# Minibinder variants against a Hymenobacter PepSY-like protein

The target was a beta-lactamase-inhibitor-like, PepSY-like domain-containing protein from Hymenobacter, and the sequence used may represent just one domain of it.

Target sequence: MKTLFLLGAALLLAGSSQAQLITPDQVSPLAFVALQQHYPHATKVQWKKTQGLYQASFTQGPAQQSVRFTENGDVEATGAPLTIGALPASVRHTLAAHYPSRKVCQAAKYVNARTEAITYEAATCESNVSRTLVFTADGRKQHRAGRK

The starting design was a helical, 94-residue minibinder: SEELLHMAFSLFAEFLLSMMRSMGFSDEEILAILKDPEFQRLFRKMMRALREVVRSAESGGHPPGGTEEEAKEVLEDFADFQEFLRRRRRRRRQ

Folding the sequences together gives this model.
């Protein structure tokens, strides 16, 4: 799939619309330190990079949480997982009407740190490729915020 | 394991932050250091070396190349980081 393009072209990987699992040493030092300062008790931390954002997903106490950091360590958004049924009805309607071939296995709610705008994300069950659709609370499909 | 690696990295990052504070760097100065490309290269080098130590320990301890060589690499990378910080501290006093 993407491995045909040598890993020496890391800039090309950064241009992908897919979120990529990364190891802690591939995270911006500012983002890594920001997580440590904001969530010092985080466990089971997993990092992803997509569209210039560093997302940490982790457990803190009984709760699972996610935070998206800029390369400079600023919090762009915070999030938490949802069950599929907890997505707004408008979002579920759009999924059924416009994305009927997409099986959704994971959902999440994100809050933008600056505007407090709420978005909902639905991730597919595909074993080889994780694709995430992003919606406003009224069910409108949206582009990922990190590039715009 | 990923949990052990992340825990080791988190402890190391907290150690570095604590050391910078103990050397008298303010929060603003620490943010500037974190943004410095030389710091970022040194940090990534130290993190890669720490990963090799953790991986070696998890595999039962005596891969080709040896843990002595890995430990030496960690110490050398840390010495480079200490020199970077001393240079920044000297600029404060000038």
């Amino acid at each position: 799939m993407k491995t045909l393009f040598l890993l020496g072209a890391a800039l090309l990987l950064a241009g992908s619309s897919q979120a990529q699992l990364i190891t802690p040493d591939q995270v911006s030092p500012l983002a890594f330190v920001a997580l440590q300062q904001h969530y010092p008790h985080a466990t089971k931390v997993q990092w992803k990079k997509t569209q210039g954002l560093y997302q940490a997903s982790f457990t803190q106490g009984p709760a699972q949480q996610s935070v998206r950091f800029t390369e400079n360590g600023d919090v762009e958004a915070t999030g938490a997982p949802l069950t599929i049924g907890a997505l707004p009805a408008s979002v579920r309607h759009t999924l059924a009407a416009h994305y009927p071939s997409r099986k959704v296995c994971q959902a999440a709610k994100y809050v933008n740190a600056r505007t407090e705008a709420i978005t909902y994300e639905a991730a597919t069950c595909e074993s080889n490729v994780s694709r995430t659709l992003v919606f406003t609370a009224d069910g409108r499909k949206q582009h990922r915020a990190g590039r715009k | 394991s990923e949990e052990l690696l992340h825990m080791a990295f988190s402890l190391f990052a907290e150690f570095l932050l604590s050391m910078m504070r103990s050397m008298g760097f303010s929060d603003e100065e620490i943010l500037a250091i974190l943004k410095d490309p030389e710091f970022q290269r040194l940090f990534r080098k130290m993190m890669r070396a720490l990963r090799e130590v953790v991986r070696s320990a998890e595999s039962g301890g005596h891969p080709p190349g040896g843990t002595e060589e890995e430990a030496k690499e960690v110490l050398e990378d840390f010495a480079d980081f200490q020199e970077f910080l001393r240079r920044r501290r000297r600029r404060r006093r000038q």

The site ran from target Thr23 through the helical stretches around Asp25, Pro29 and Phe32 to a strand containing Trp47. The binder approached it with helices 1, 2 and 3. All structures and binding outcomes here were computed, and none came from an experiment.

Swaps were always made in the binder. Each variant was built on and compared with the template, meaning the best design up to that point.

## 1. Lysine 35 to leucine, arginine 48 to threonine

With lysine 35 to leucine and arginine 48 to threonine, the binder was predicted to underperform the template. In helix 2, Lys35 had rested against target Leu30, while Arg48 in helix 3 had leaned on target Asp25. The variant could not be placed reliably. Losing a long, positive side chain beside an aspartate may have mattered, but either swap could have been responsible.

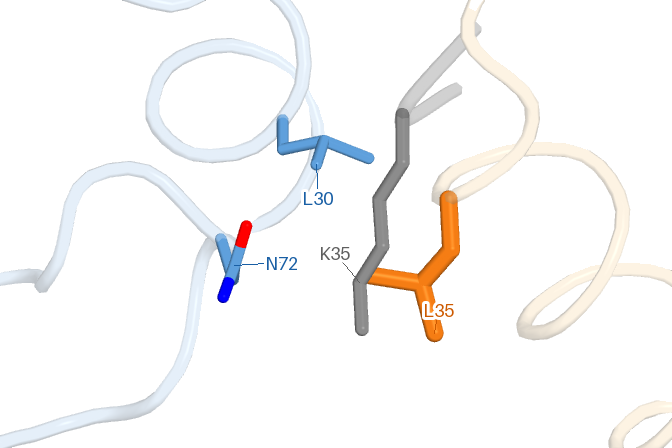
Lysine 35 to leucine near target Leu30 and Asn72, with the old side chain in gray, the new one in orange and target residues in blue. Throughout, dashed lines are the polar contacts of just the one model drawn; only those that persist from model to model count as bonds in the text.

## 2. Alanine 13 to histidine

For alanine 13 to histidine, the computed binding call was weaker than the template's. Ala13 in helix 1 had sat against target Phe32, and no dependable pose emerged for histidine. The larger ring may have lacked room among this template's side chains.

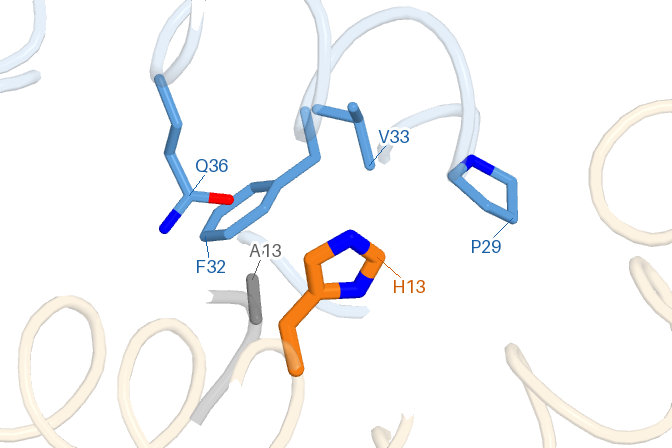
Alanine 13 to histidine beside target Pro29, Phe32, Val33 and Gln36.

## 3. Arginine 21 to histidine, arginine 44 to methionine

In the variant combining arginine 21 to histidine with arginine 44 to methionine, predicted recognition of the target was poorer. Arg21 in helix 1 had only grazed target Gln37, whereas Arg44 in helix 3 had hydrogen-bonded to the backbone of target Asp25 and Val27. Methionine cannot donate such bonds from its side chain, but the paired swaps and an uncertain pose left the cause open.

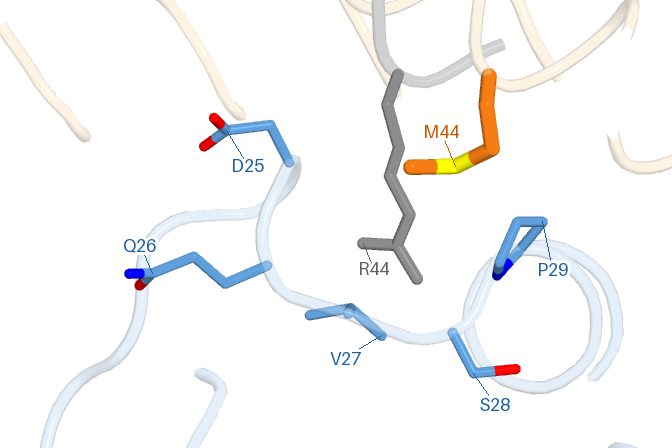
Arginine 44 to methionine beside the target segment from Asp25 to Pro29.

## 4. Histidine 6 to arginine, arginine 48 to glutamine

Per the model, binding after histidine 6 to arginine and arginine 48 to glutamine moved downward. His6 in helix 1 had lain against target Phe32 and Val45, and Arg48 against target Asp25. The new arrangement was unresolved. A long, charged arginine may have suited those nonpolar neighbors badly, or removing the charge at 48 may have hurt.

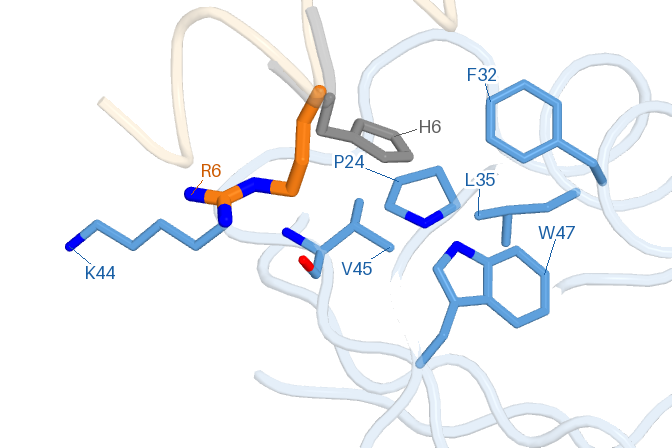
Histidine 6 to arginine, with the variant overlaid on the earlier pose, near target Phe32, Lys44, Val45 and Trp47.

## 5. Arginine 44 to glutamine, arginine 51 to leucine

With arginine 44 to glutamine and arginine 51 to leucine, the binder was expected to perform like the template. Gln44 gave up the backbone hydrogen bonds and merely brushed target Asp25 and Pro29. Arg51, also in helix 3, had formed a hydrogen bond to target Thr23 and a salt bridge with Asp25, whereas leucine simply rested on that aspartate. These polar links therefore seemed dispensable here, perhaps because water competes well for exposed groups. The template stayed unchanged.

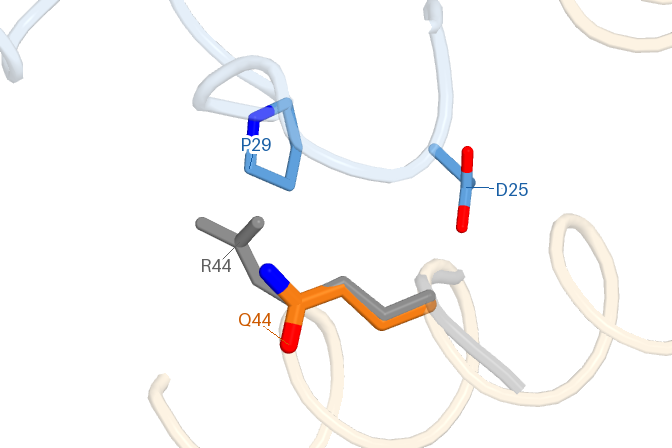
Arginine 44 to glutamine, with the old binder overlaid on the new pose, near target Asp25 and Pro29.

## 6. Serine 10 to phenylalanine

Serine 10 to phenylalanine drew a prediction of improved binding. The serine, in helix 1, had hydrogen-bonded to target Gln36. Phenylalanine instead spread across target Phe32, Leu35, Gln36 and Pro40, and covering this largely nonpolar patch probably outweighed the lost bond. Elsewhere, binder Leu17 reached target Gln37, Arg44 reached Pro29, and Met47 reached Pro24. This variant became the template.

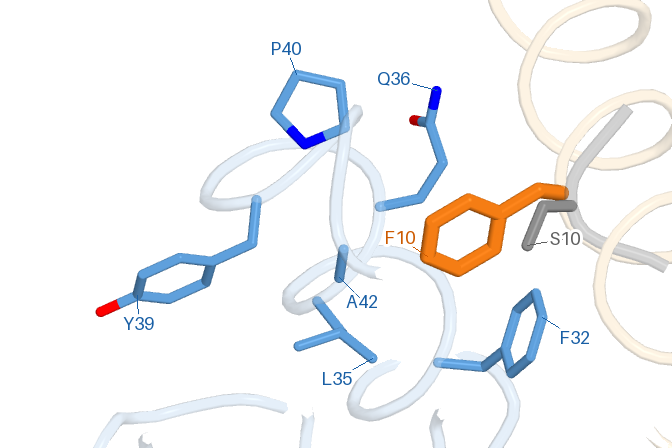
Serine 10 to phenylalanine among target Phe32, Leu35, Gln36 and Pro40.

## 7. Histidine 6 to glutamine, phenylalanine 9 to methionine

In the variant with histidine 6 to glutamine and phenylalanine 9 to methionine, modelled recognition was better. His6 had by now contacted only target Val45. Glutamine kept that contact, added Phe32 and hydrogen-bonded to Trp47, while Met9 occupied the old ring's place against target Pro24 and Phe32.

Binder Leu5 also gained target Pro24, although Ala13 left Phe32 and Met47 left Pro24. The new hydrogen bond was a plausible contributor, but neither swap was tested alone. Both were carried forward.

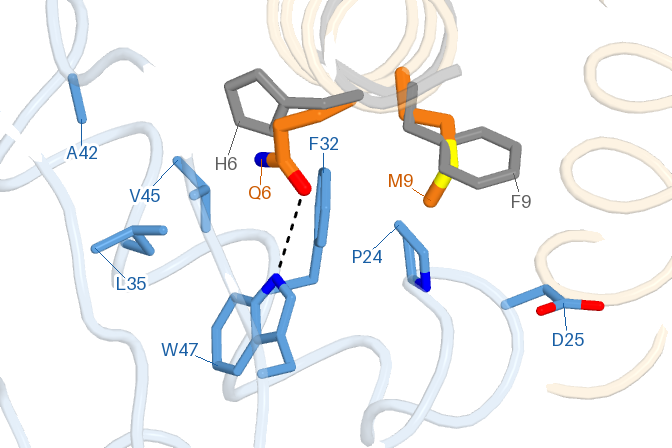
Histidine 6 to glutamine and phenylalanine 9 to methionine near target Pro24, Phe32, Val45 and Trp47.

## 8. Phenylalanine 10 to isoleucine

According to the model, phenylalanine 10 to isoleucine moved binding sharply downward. In this template the ring had covered target Phe32, Leu35, Gln36, Pro40 and Ala42, of which isoleucine retained only Phe32. Binder Phe43 lost its contact with target Phe32 too. In this setting, the shorter side chain apparently left the patch uncovered with nothing to compensate.

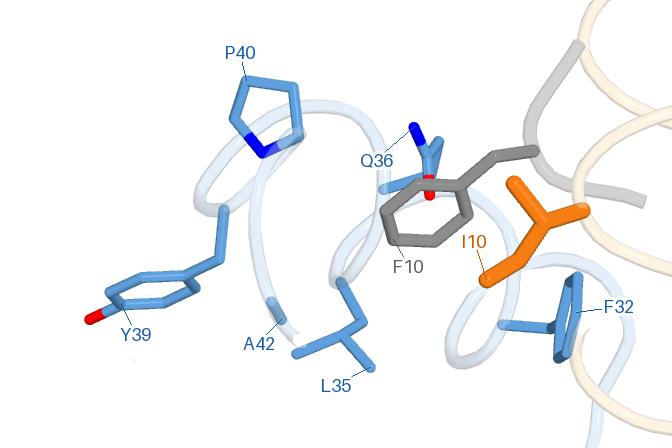
Phenylalanine 10 to isoleucine among target Phe32, Leu35, Gln36, Pro40 and Ala42.

## 9. Swaps at positions 2, 5, 10 and 13

Carrying glutamate 2 to tyrosine, leucine 5 to asparagine, phenylalanine 10 to tryptophan and alanine 13 to arginine, the binder was predicted to fall far short of the template. All lay in helix 1. Leu5 had contacted target Pro24 and Phe10 had covered its patch, while Glu2 had skimmed target Thr23 and Pro24, and Ala13 had skimmed Val33 and Gln36. No credible pose resulted. Crowding at 10 and 13 or lost hydrophobic contact at 5 were possible causes.

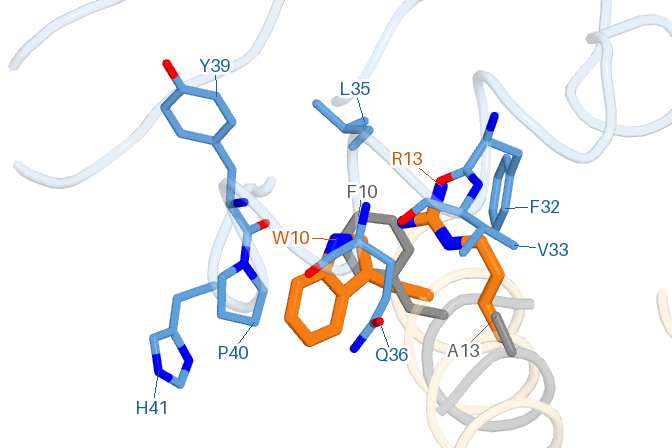
Phenylalanine 10 to tryptophan and alanine 13 to arginine, with the variant overlaid on the earlier pose, near target Phe32, Val33, Gln36 and Pro40.

## 10. Swaps at positions 2, 47, 48 and 51

For glutamate 2 to leucine, methionine 47 to lysine, arginine 48 to tyrosine and arginine 51 to asparagine, the computed call was much weaker binding. In helix 3, Met47 had lain against target Asp25 and Phe32, and Arg51 had bonded to Thr23 and Asp25. Binder Glu2 and Arg48 had been peripheral. The variant had no trustworthy placement. Putting a lysine charge near target Phe32 might have been costly, but no swap could be singled out.

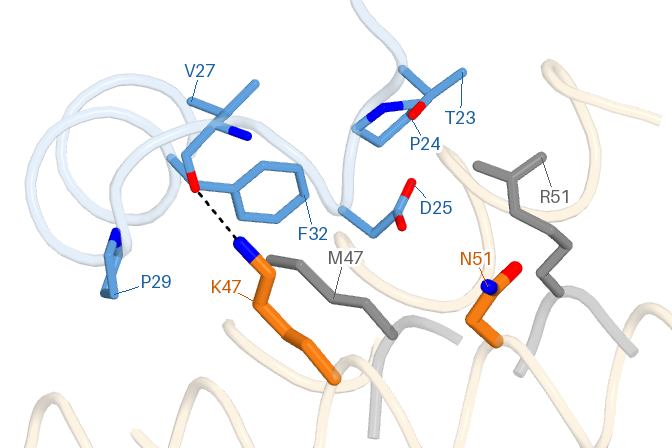
Methionine 47 to lysine and arginine 51 to asparagine near target Thr23, Asp25 and Phe32.

## 11. Leucine 34 to methionine

In the leucine 34 to methionine variant, predicted recognition was intact, at about the template's level. Both side chains reached from helix 2 to target Leu30 and Val33, suggesting that this nonpolar spot accepted either shape. Binder Phe43 lost touch with target Phe32 at no evident cost. The template kept leucine.

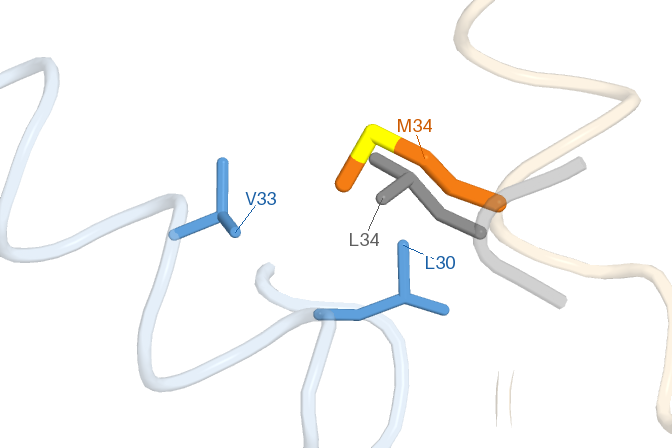
Leucine 34 to methionine beside target Leu30 and Val33.

## 12. Phenylalanine 10 to proline, arginine 48 to lysine

In the model, binding after phenylalanine 10 to proline and arginine 48 to lysine dropped steeply. Phe10 had spanned the patch around target Phe32 and Pro40, while Arg48 had scarcely met target Asp25. The pose became unreliable. Proline was the likelier cause, since it removes the aromatic ring and disrupts a helix's backbone hydrogen bonding, whereas lysine preserves the charge.

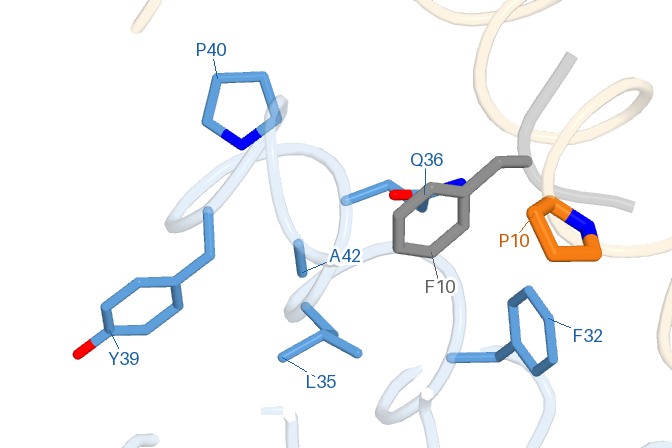
Phenylalanine 10 to proline among target Phe32, Leu35, Gln36 and Pro40.

## 13. Glutamine 6 to glutamate, phenylalanine 10 to tyrosine

With glutamine 6 to glutamate and phenylalanine 10 to tyrosine, the binder was predicted to match the template. The pose shifted. Glu6 rested on target Pro24, giving up Phe32, Val45 and the hydrogen bond to Trp47. Tyr10 retained only target Phe32 and Gln36, adding a backbone hydrogen bond with the latter.

Binder Ala13 gained target Phe32 and Val33, and Leu17 gained Gln36, while Leu5, Phe43 and Met47 lost Pro24, Phe32 and Asp25, respectively. Gains and losses seemed to balance, and neither swap was kept.

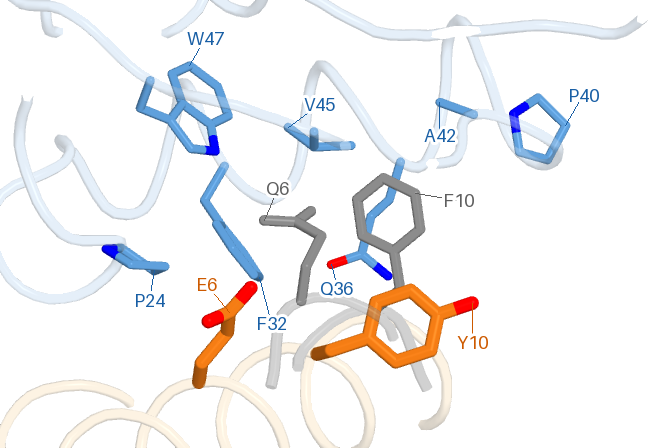
Phenylalanine 10 to tyrosine and glutamine 6 to glutamate near target Pro24, Phe32, Gln36 and Trp47.

## 14. Swaps at positions 5, 10, 13 and 47

The combination of leucine 5 to methionine, phenylalanine 10 to isoleucine, alanine 13 to histidine and methionine 47 to alanine had improved predicted binding. In a shifted pose, His13 lay against target Pro29, Phe32 and Val33, where alanine had made little contact. Ile10 covered only target Phe32 and Gln36. Met5 added target Asp25 to its Pro24 contact, and Ala47 kept Asp25 but released Phe32.

Binder Phe39 gained target Pro29, while Leu17, Leu34 and Phe43 lost Gln37, Val33 and Phe32, respectively. Isoleucine 10 and histidine 13 had each been unfavorable alone on earlier templates. Smaller residues at 10 and 47 may have let the binder settle so that histidine fitted, offsetting the lost ring. The whole set entered the template.

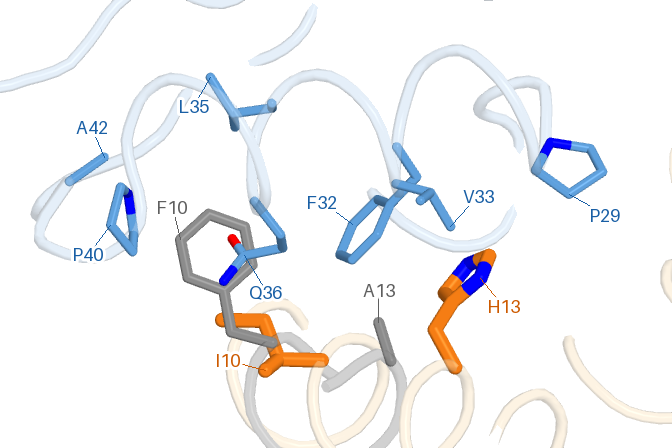
Phenylalanine 10 to isoleucine and alanine 13 to histidine near target Pro29, Phe32, Val33 and Gln36.

## 15. Glutamate 2 to asparagine, phenylalanine 43 to tyrosine

In the variant with glutamate 2 to asparagine and phenylalanine 43 to tyrosine, computed recognition was better. Glu2 had been only loosely near target Thr23 and Pro24, whereas asparagine hydrogen-bonded to the backbone of target Val45. Tyr43 in helix 3 stayed on target Pro29, and binder Arg51 lost its hydrogen bond to Thr23. The new amide may have secured the start of helix 1, though its effect was not separated from tyrosine's. Both swaps were kept.

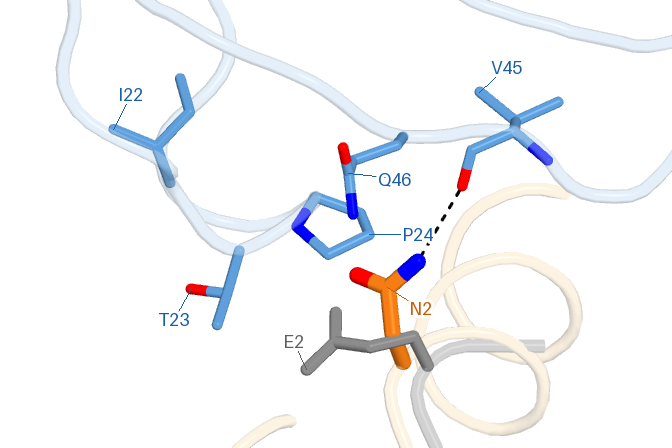
Glutamate 2 to asparagine near target Thr23, Pro24, Val45 and Gln46.

## The final design and what the predictions favored

Variant 15 was the best overall, with a confidently modelled interface and far better predicted binding than the starting design.

Final sequence: SNELMQMAMILFHEFLLSMMRSMGFSDEEILAILKDPEFQRLYRKMARALREVVRSAESGGHPPGGTEEEAKEVLEDFADFQEFLRRRRRRRRQ

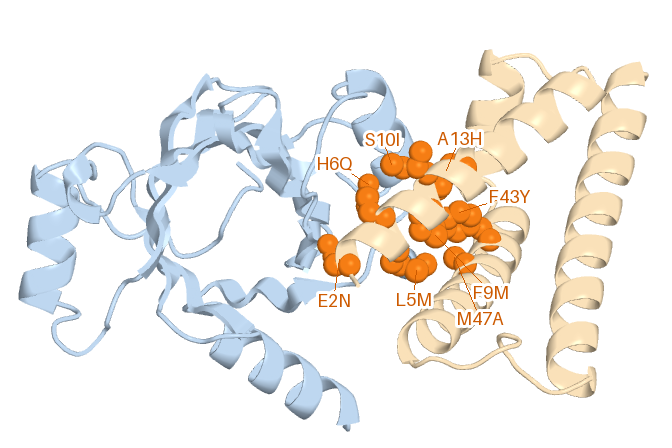
The final complex, with the target in pale blue, the binder in pale orange and side chains that differ from the start as orange spheres.

The predictions favored a helix 1 fitted closely around target Phe32. Flexible, nonpolar methionines at binder positions 5 and 9 covered target Pro24 and Asp25, and neutral amides at 2 and 6 hydrogen-bonded to the target's Val45 backbone and Trp47. Position 10 suited either an aromatic ring or isoleucine accompanied by His13, Met5 and Ala47.

Beyond helix 1, the favored designs placed aromatic residues at 39 and 43 on target Pro29, and leucine or methionine at 34 on target Leu30. Binder Arg51 kept its salt bridge with target Asp25, though it had proved replaceable in an early variant.

The predictions argued against introducing isoleucine 10 or histidine 13 alone. They also suggested avoiding proline within helix 1 and new positive charges at 6, 13 or 47, although those appeared only alongside other swaps. Every variant that replaced Arg48 fared worse, so keeping it was the cautious choice, even though its own contribution was never isolated.